Mutating a minibinder against ATP synthase subunit delta

Target, the F0F1 ATP synthase subunit delta from Nautiliaceae: MIVDKYVKALLLSLNENEVVEVYEAVAKLSLVAKEPKFILLVKSPLLTVDEKVDFLSKTAECENSKFKNFLRILIENKRIDLIKEIYKKLYAEVSKMFNTYAGTVIGKVSEDTLKAIEDKLSKEFNATIKLKLKDEDLKGIKVLVDVLDVEIAVVEDRIKQNLIDTIIKAI

Starting design, an 82-residue minibinder: SAEDERARRLVKQAAGLAQKYLAKLKKNLGTPKQKELKAQVEVSIIIIEQVLRNTKNPKLRKEIRRTIREIEKALEEILAQQ

Here is the predicted structure of the unmutated complex.
């Protein structure tokens, strides 16, 4: 896949400190990639490649020469439209590189329980897993660690509960 | 109480899913799916343990502890087959 090639080449060119800086820059570009101003600029026939690179570098708040060269390559190959896919792949590779994965727990969970889930998952996957709580009033709990393809859900049987409630009403 | 009814529902849901995943784990020992399936069971236990900590009714607490022991025993038995 062409995205994999771009991400691999980028990561091979970067040292450890540069990886974090460039990852954050790509994340910033990914956030604005759908805005009309971004689209008009990257497609404009009135701007040189260097002018487009300078704009994107400033938008990403990153003047690293390796990042700017990466942007130049994407623009020259007409692949800058892949920036969101590049971000997703880069996020996954950076997570693997540092063996550290972000996840989310959705539901009513105490801090002690959140830490217990975090510790158990970290041990099971031999990794550092950092979980954030999304406090929602669910009839259950959901645990997501996207990069590891982990989805644990304790929110089933809503159909069964609705059936029970219907039966109680009929009595 | 309303708190006791909510606790029973959540324990029933979590235990049901744990049993479903125990059955899948037994069929998937030694495969790449084993880690995720085991984690599904273990997280279900952790959720049930939270319900236990927040439950004051002694009769209900005894029921919840029994549920946890049954799931843990089943998990140990399945893993011992490997």
């Amino acid at each position: 896949m062409i995205v994999d090639k771009y991400v691999k080449a980028l990561l091979l060119s970067l040292n450890e400190n540069e990886v974090v800086e460039v990852y954050e820059a790509v994340a910033k570009l990914s956030l604005v990639a759908k805005e009309p101003k971004f689209i008009l600029l990257v497609k404009s026939p009135l701007l040189t490649v260097d002018e487009k690179v300078d704009f994107l570098s400033k938008t990403a708040e990153c003047e690293n020469s390796k990042f700017k060269n990466f942007l130049r390559i994407l623009i020259e190959n007409k692949r800058i439209d892949l920036i969101k896919e590049i971000y997703k792949k880069l996020y996954a590779e950076v997570s693997k590189m540092f063996n550290t994965y972000a996840g989310t727990v959705i539901g009513k969970v105490s801090e002690d329980t959140l830490k217990a889930i975090e510790d158990k998952l970290s041990k099971e996957f031999n990794a550092t897993i950092k979980l954030k709580l999304k406090d929602e009033d669910l009839k259950g709990i959901k645990v997501l660690v996207d990069v590891l393809d982990v989805e644990i859900a304790v929110v089933e049987d809503r159909i069964k509960q609705n059936l029970i409630d219907t039966i109680i009403k009929a009595i | 109480s309303a708190e006791d009814e909510r606790a029973r529902r959540l324990v029933k849901q979590a235990a049901g899913l744990a049993q479903k995943y125990l059955a899948k784990l037994k069929k998937n020992l030694g495969t790449p799916k084993q880690k995720e399936l085991k984690a599904q069971v273990e997280v279900s236990i952790i959720i049930i343990e939270q319900v236990l900590r927040n439950t004051k009714n002694p009769k209900l607490r005894k029921e919840i502890r029994r549920t946890i022991r049954e799931i843990e025993k089943a998990l140990e038995e399945i893993l011992a087959q490997q």

The site on the target combined a helical face, running from T113 to F125, with strands bearing the nonpolar I141, I152 and V154. The binder's second helix lay against both, while its first helix reached target V154 and E156. Below, residues numbered above 100 belong to the target and all others to the binder. All structures and outcomes here were computed, not measured.

1. When R53->Y was applied to the starting design, predicted binding weakened sharply. R53, on the second helix, had hydrogen-bonded to target T113, and with tyrosine there the binder could not be placed reliably. A rigid ring probably could not reproduce the reach of arginine's flexible, polar side chain.

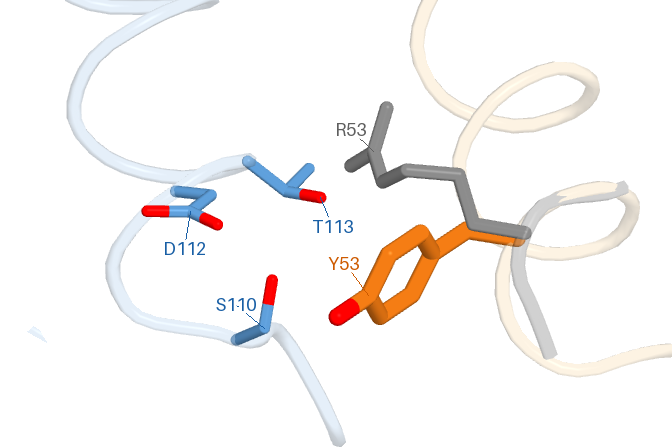
R53->Y laid onto the earlier pose, with the old side chain in gray, the new one in orange and target S110, D112 and T113 in blue. The close-ups each come from a single predicted structure, whose polar contacts are dashed; a bond that most other predictions lack is treated as absent in the text.

2. Together, A39->E, E42->L and R53->K rendered the modelled binder far less sticky toward the target. A39 had grazed target L121, E124, F125 and I152, E42 had rested against K120, and R53 had bonded to T113. No dependable complex emerged. A glutamate at position 39 may have been repelled by target E124, but the three effects could not be separated.

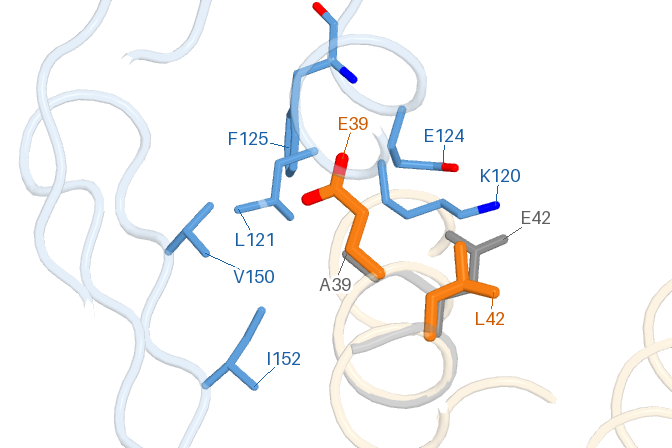
E42->L and A39->E laid onto the earlier pose, near target K120, L121, E124 and F125.

3. For the variant with K35->R, E42->Y and Q50->V, the computed verdict was a badly impaired binder. Its position on the target was uncertain. K35 had only brushed the target helix and E42 had leaned on K120, whereas Q50 had hydrogen-bonded to the backbone of K108 and S110 and to the side chains of S110 and T113. Valine's side chain cannot form such bonds, a plausible cause, though not one tested alone.

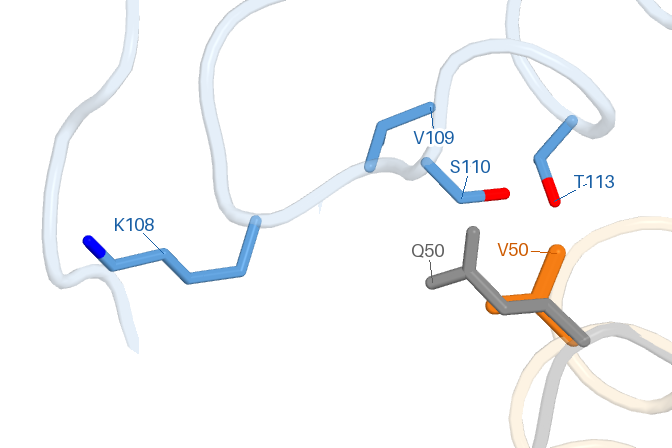
Q50->V superimposed on the earlier pose, with target K108, V109, S110 and T113.

4. The binder was changed by A14->W, and a large predicted impairment followed. A14, on the first helix, had just reached target V154, and the variant found no convincing placement. Light contact need not mean spare room, and the bulky indole probably did not fit.

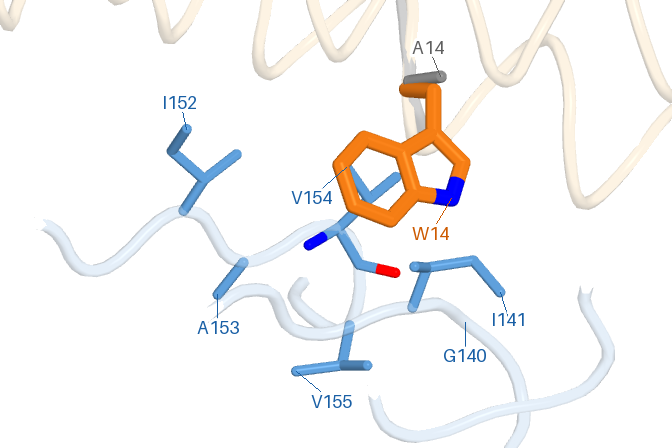
A14->W laid onto the earlier pose, beside target I141, I152 and V154.

5. Carrying L17->W, I47->N and Q50->H, the design was predicted to bind far more weakly than the running best. L17 had lain against target V154, I47 against I141, and Q50 had bonded to the K108 to S110 loop. The new contacts could not be established. Added bulk, a polar group on a nonpolar patch and altered hydrogen bonding could each have contributed.

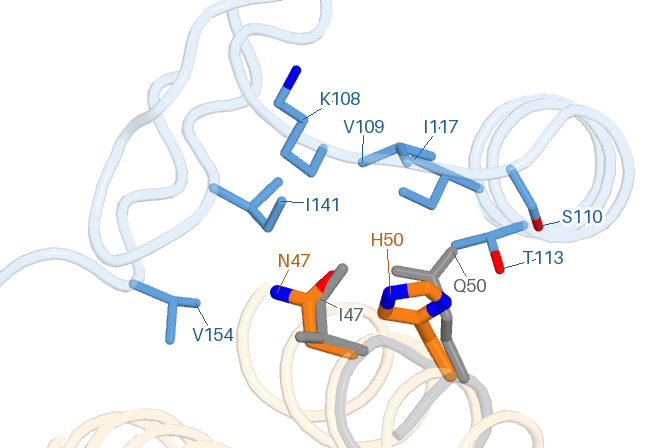
Q50->H and I47->N superimposed on the earlier pose, with target S110, T113, I141 and V154.

6. With Q13->R, modelled binding dropped. Q13, on the first helix, had hydrogen-bonded to the backbone of target E156, while arginine lay against R158 instead. Trading that bond for a place beside another positive residue seemed unfavorable, even though binder K35 and A39 gained contact with target E124 and F125, respectively.

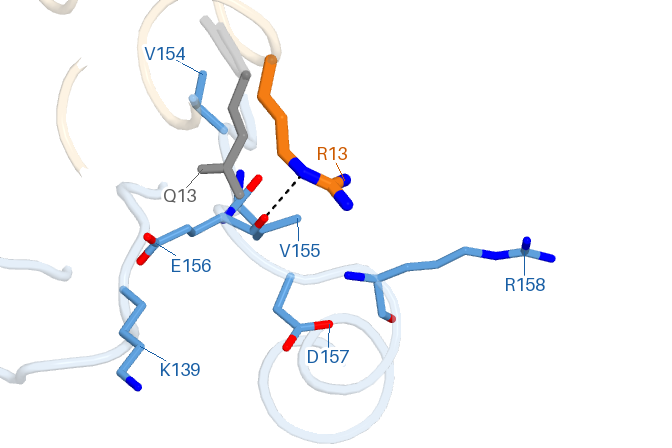
Q13->R with target V154, E156 and R158.

7. When Q13->Y was applied, predicted binding persisted about unchanged. Tyrosine gave up the bond to target E156, but covered V154, V155 and E156 and bonded to the backbone of V155. Meanwhile, binder R9 came near the similarly charged target K139. Gains and losses apparently cancelled, and the starting design remained the running best.

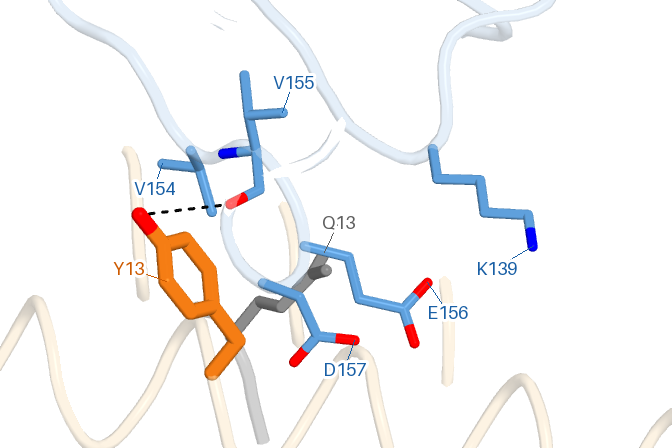
Q13->Y with target K139, V154, V155 and E156.

8. Q50->N left the binder far less sticky in the prediction, with no trustworthy bound arrangement. Asparagine keeps glutamine's amide but is one carbon shorter. This suggested that the hydrogen bonds to target K108, S110 and T113 depended on reach as well as polarity.

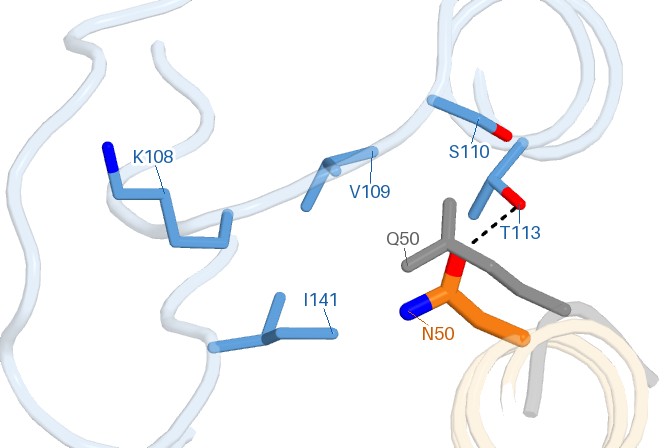
Q50->N with target K108, S110 and T113.

9. The variant with L17->N, Q50->H and R53->A was computed to be a much poorer binder. It could not be seated on the target with any certainty. The mutations replaced both a nonpolar contact with target V154 and the side chains bonding around S110 and T113, so no single one could be blamed.

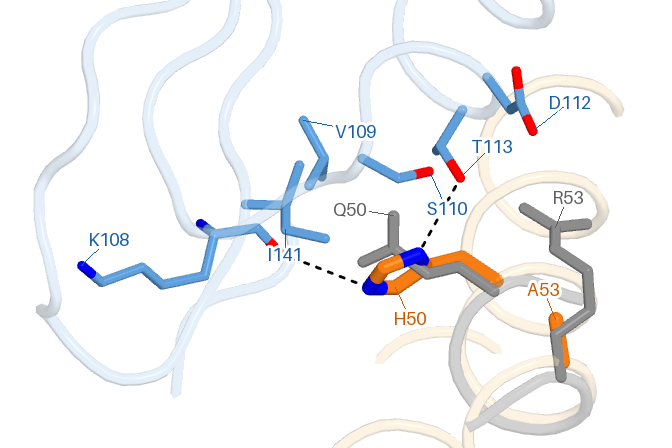
Q50->H and R53->A with target K108, S110, D112 and T113.

10. The mutation I46->M brought a severe loss of predicted binding. I46, on the second helix, had nestled against target A116, I117 and K120, and methionine yielded no reliable complex. Since both side chains are nonpolar, isoleucine's branched, less flexible shape was probably what suited this surface.

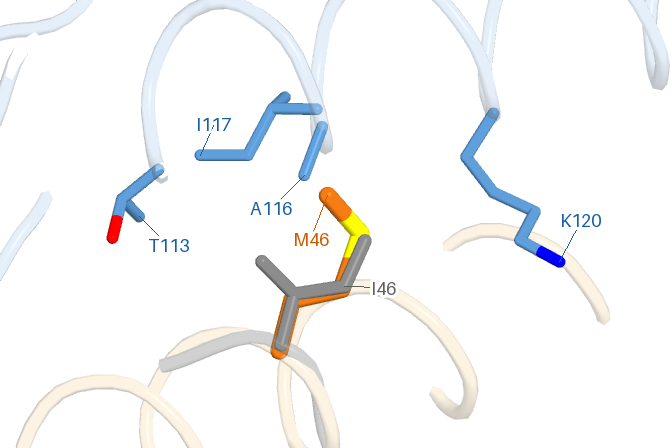
I46->M laid onto the earlier pose, against target A116, I117 and K120.

11. Carrying Y21->F, the design was expected to bind more strongly than the running best, and took its place. Neither ring at this first-helix position touched the target steadily, so direct contacts did not explain the gain. Removing the hydroxyl may have shifted how the helices sat. Binder R6 gained a salt bridge to target E156, Q13 bonded to the backbone of V155, and A39 met E124, while L17 left V154 and Q40 lost its bond to the backbone of E151.

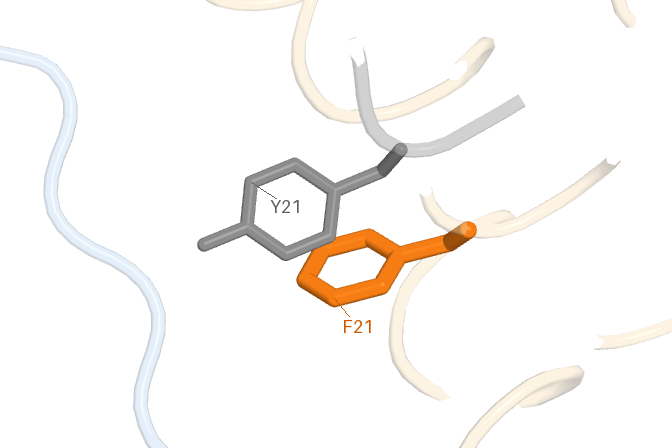
Y21->F, with no target residue close enough to be drawn.

12. With Q13->I added to the F21 design, modelled binding rose, and the mutation was kept. Glutamine had bonded to the backbone of target V155 and touched E156, whereas isoleucine lay against V154 and E156. Elsewhere, binder Q40 regained its bond to E151, K35 met F125 and E36 approached the negative D149, while R6 lost its salt bridge to D137 and A39 left E124. A compact nonpolar side chain seemed to suit position 13 better than arginine or tyrosine, although those had been tried without F21.

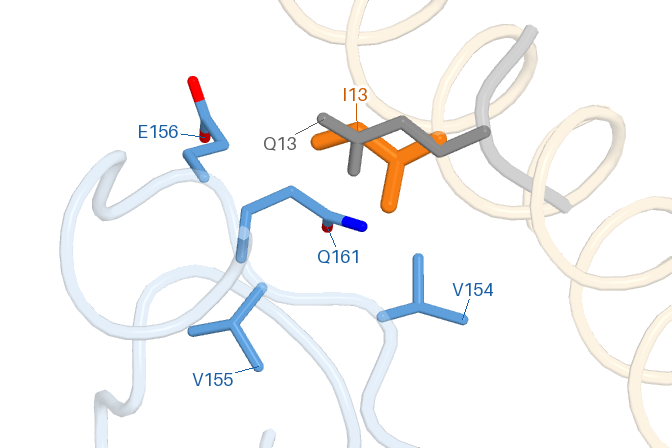
Q13->I with target V154, V155 and E156.

13. When L10->F was applied, predicted binding stayed about the same. Leucine, on the first helix, had touched target E156, while phenylalanine reached G140, I141 and V154. However, binder R9 lost a salt bridge to E156 and I47 lost contact with V154. The ring apparently exchanged one set of contacts for another, and it was not carried forward.

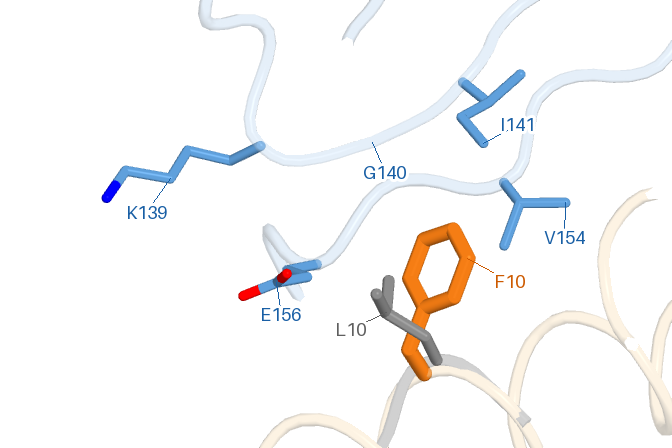
L10->F with target G140, I141, V154 and E156.

14. Together, A2->P, E36->L and S44->T rendered the modelled binder stickier, and all three were kept. E36, on the second helix, had sat near the like charge of target D149, whereas leucine settled against F125, D149 and V150. Position 2 made no lasting contact and position 44 only skimmed target I152, both before and after. Binder L17 also gained contact with I152, as did K35 and A39 with E124. Replacing repulsion with nonpolar packing was the likeliest explanation, but E36->L was never tested alone.

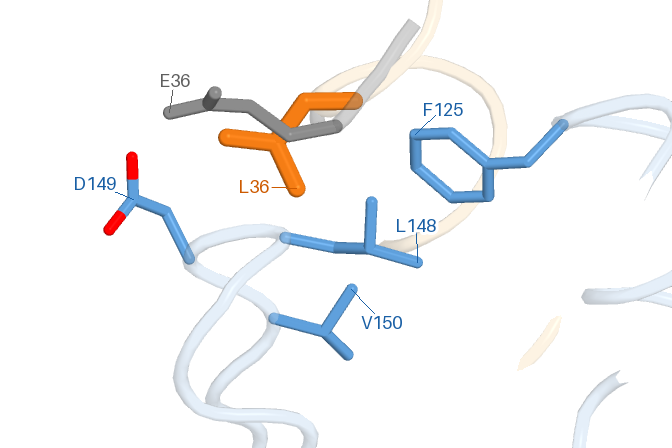
E36->L with target F125, L148, D149 and V150.

15. For the R6->A variant, the computed verdict was a roughly equivalent binder. In the running best, R6 on the first helix lay near the positive target K139, and alanine made no steady contact. Removing that apparent repulsion made little difference, so R6 stayed.

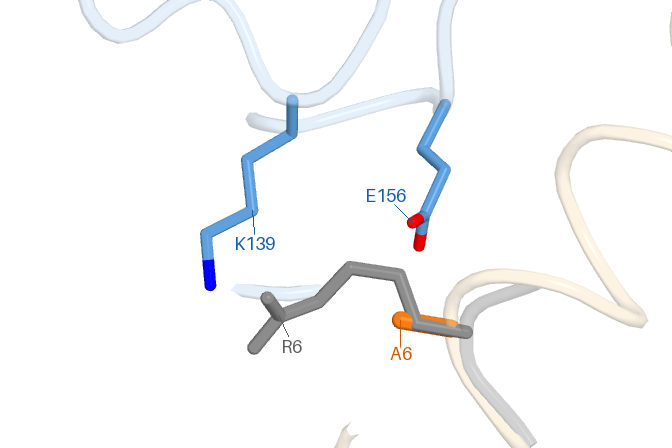
R6->A with target K139 and E156.

The best design overall came from trial 14. It carried A2->P, Q13->I, Y21->F, E36->L and S44->T, had a confidently modelled interface, and was predicted to bind far better than the start.

Final design: SPEDERARRLVKIAAGLAQKFLAKLKKNLGTPKQKLLKAQVEVTIIIIEQVLRNTKNPKLRKEIRRTIREIEKALEEILAQQ

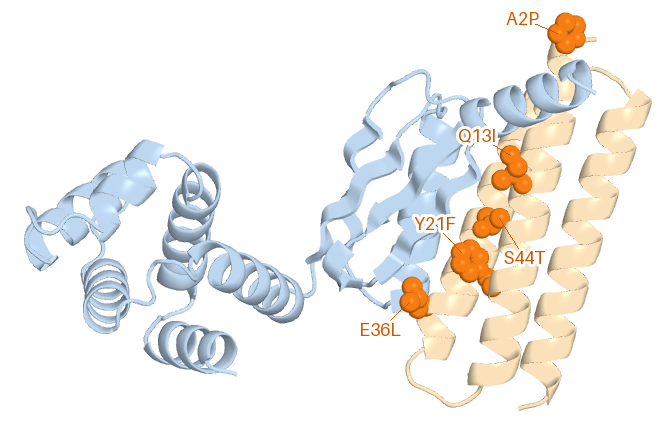
The whole final complex, with the target in pale blue, the binder in pale orange and side chains that differ from the start as orange spheres.

The predictions favored a binder whose second helix carried most of the interface. At one end, long polar side chains supplied hydrogen bonds, from Q50 to target K108, S110 and T113 and from R53 to T113. In the middle, the branched nonpolar V43, I46 and I47 covered the target helix and strands around I117, I141 and I152. Toward the other end, Q40 bonded to the backbone of target E151, K38 formed a salt bridge with E124, and L36 offered a nonpolar side chain to F125 and V150.

On the first helix, the predictions favored isoleucine at position 13 and a small residue at 14, both against target V154, and phenylalanine at 21, which touched I152 in the final complex. Positions 6 and 10 tolerated the mutations tried. The changes to avoid were shortening Q50, replacing R53 with tyrosine or I46 with methionine, crowding position 14 with tryptophan, and placing arginine at 13 near target R158. Less certainly, an acidic residue facing target D149 also appeared unfavorable.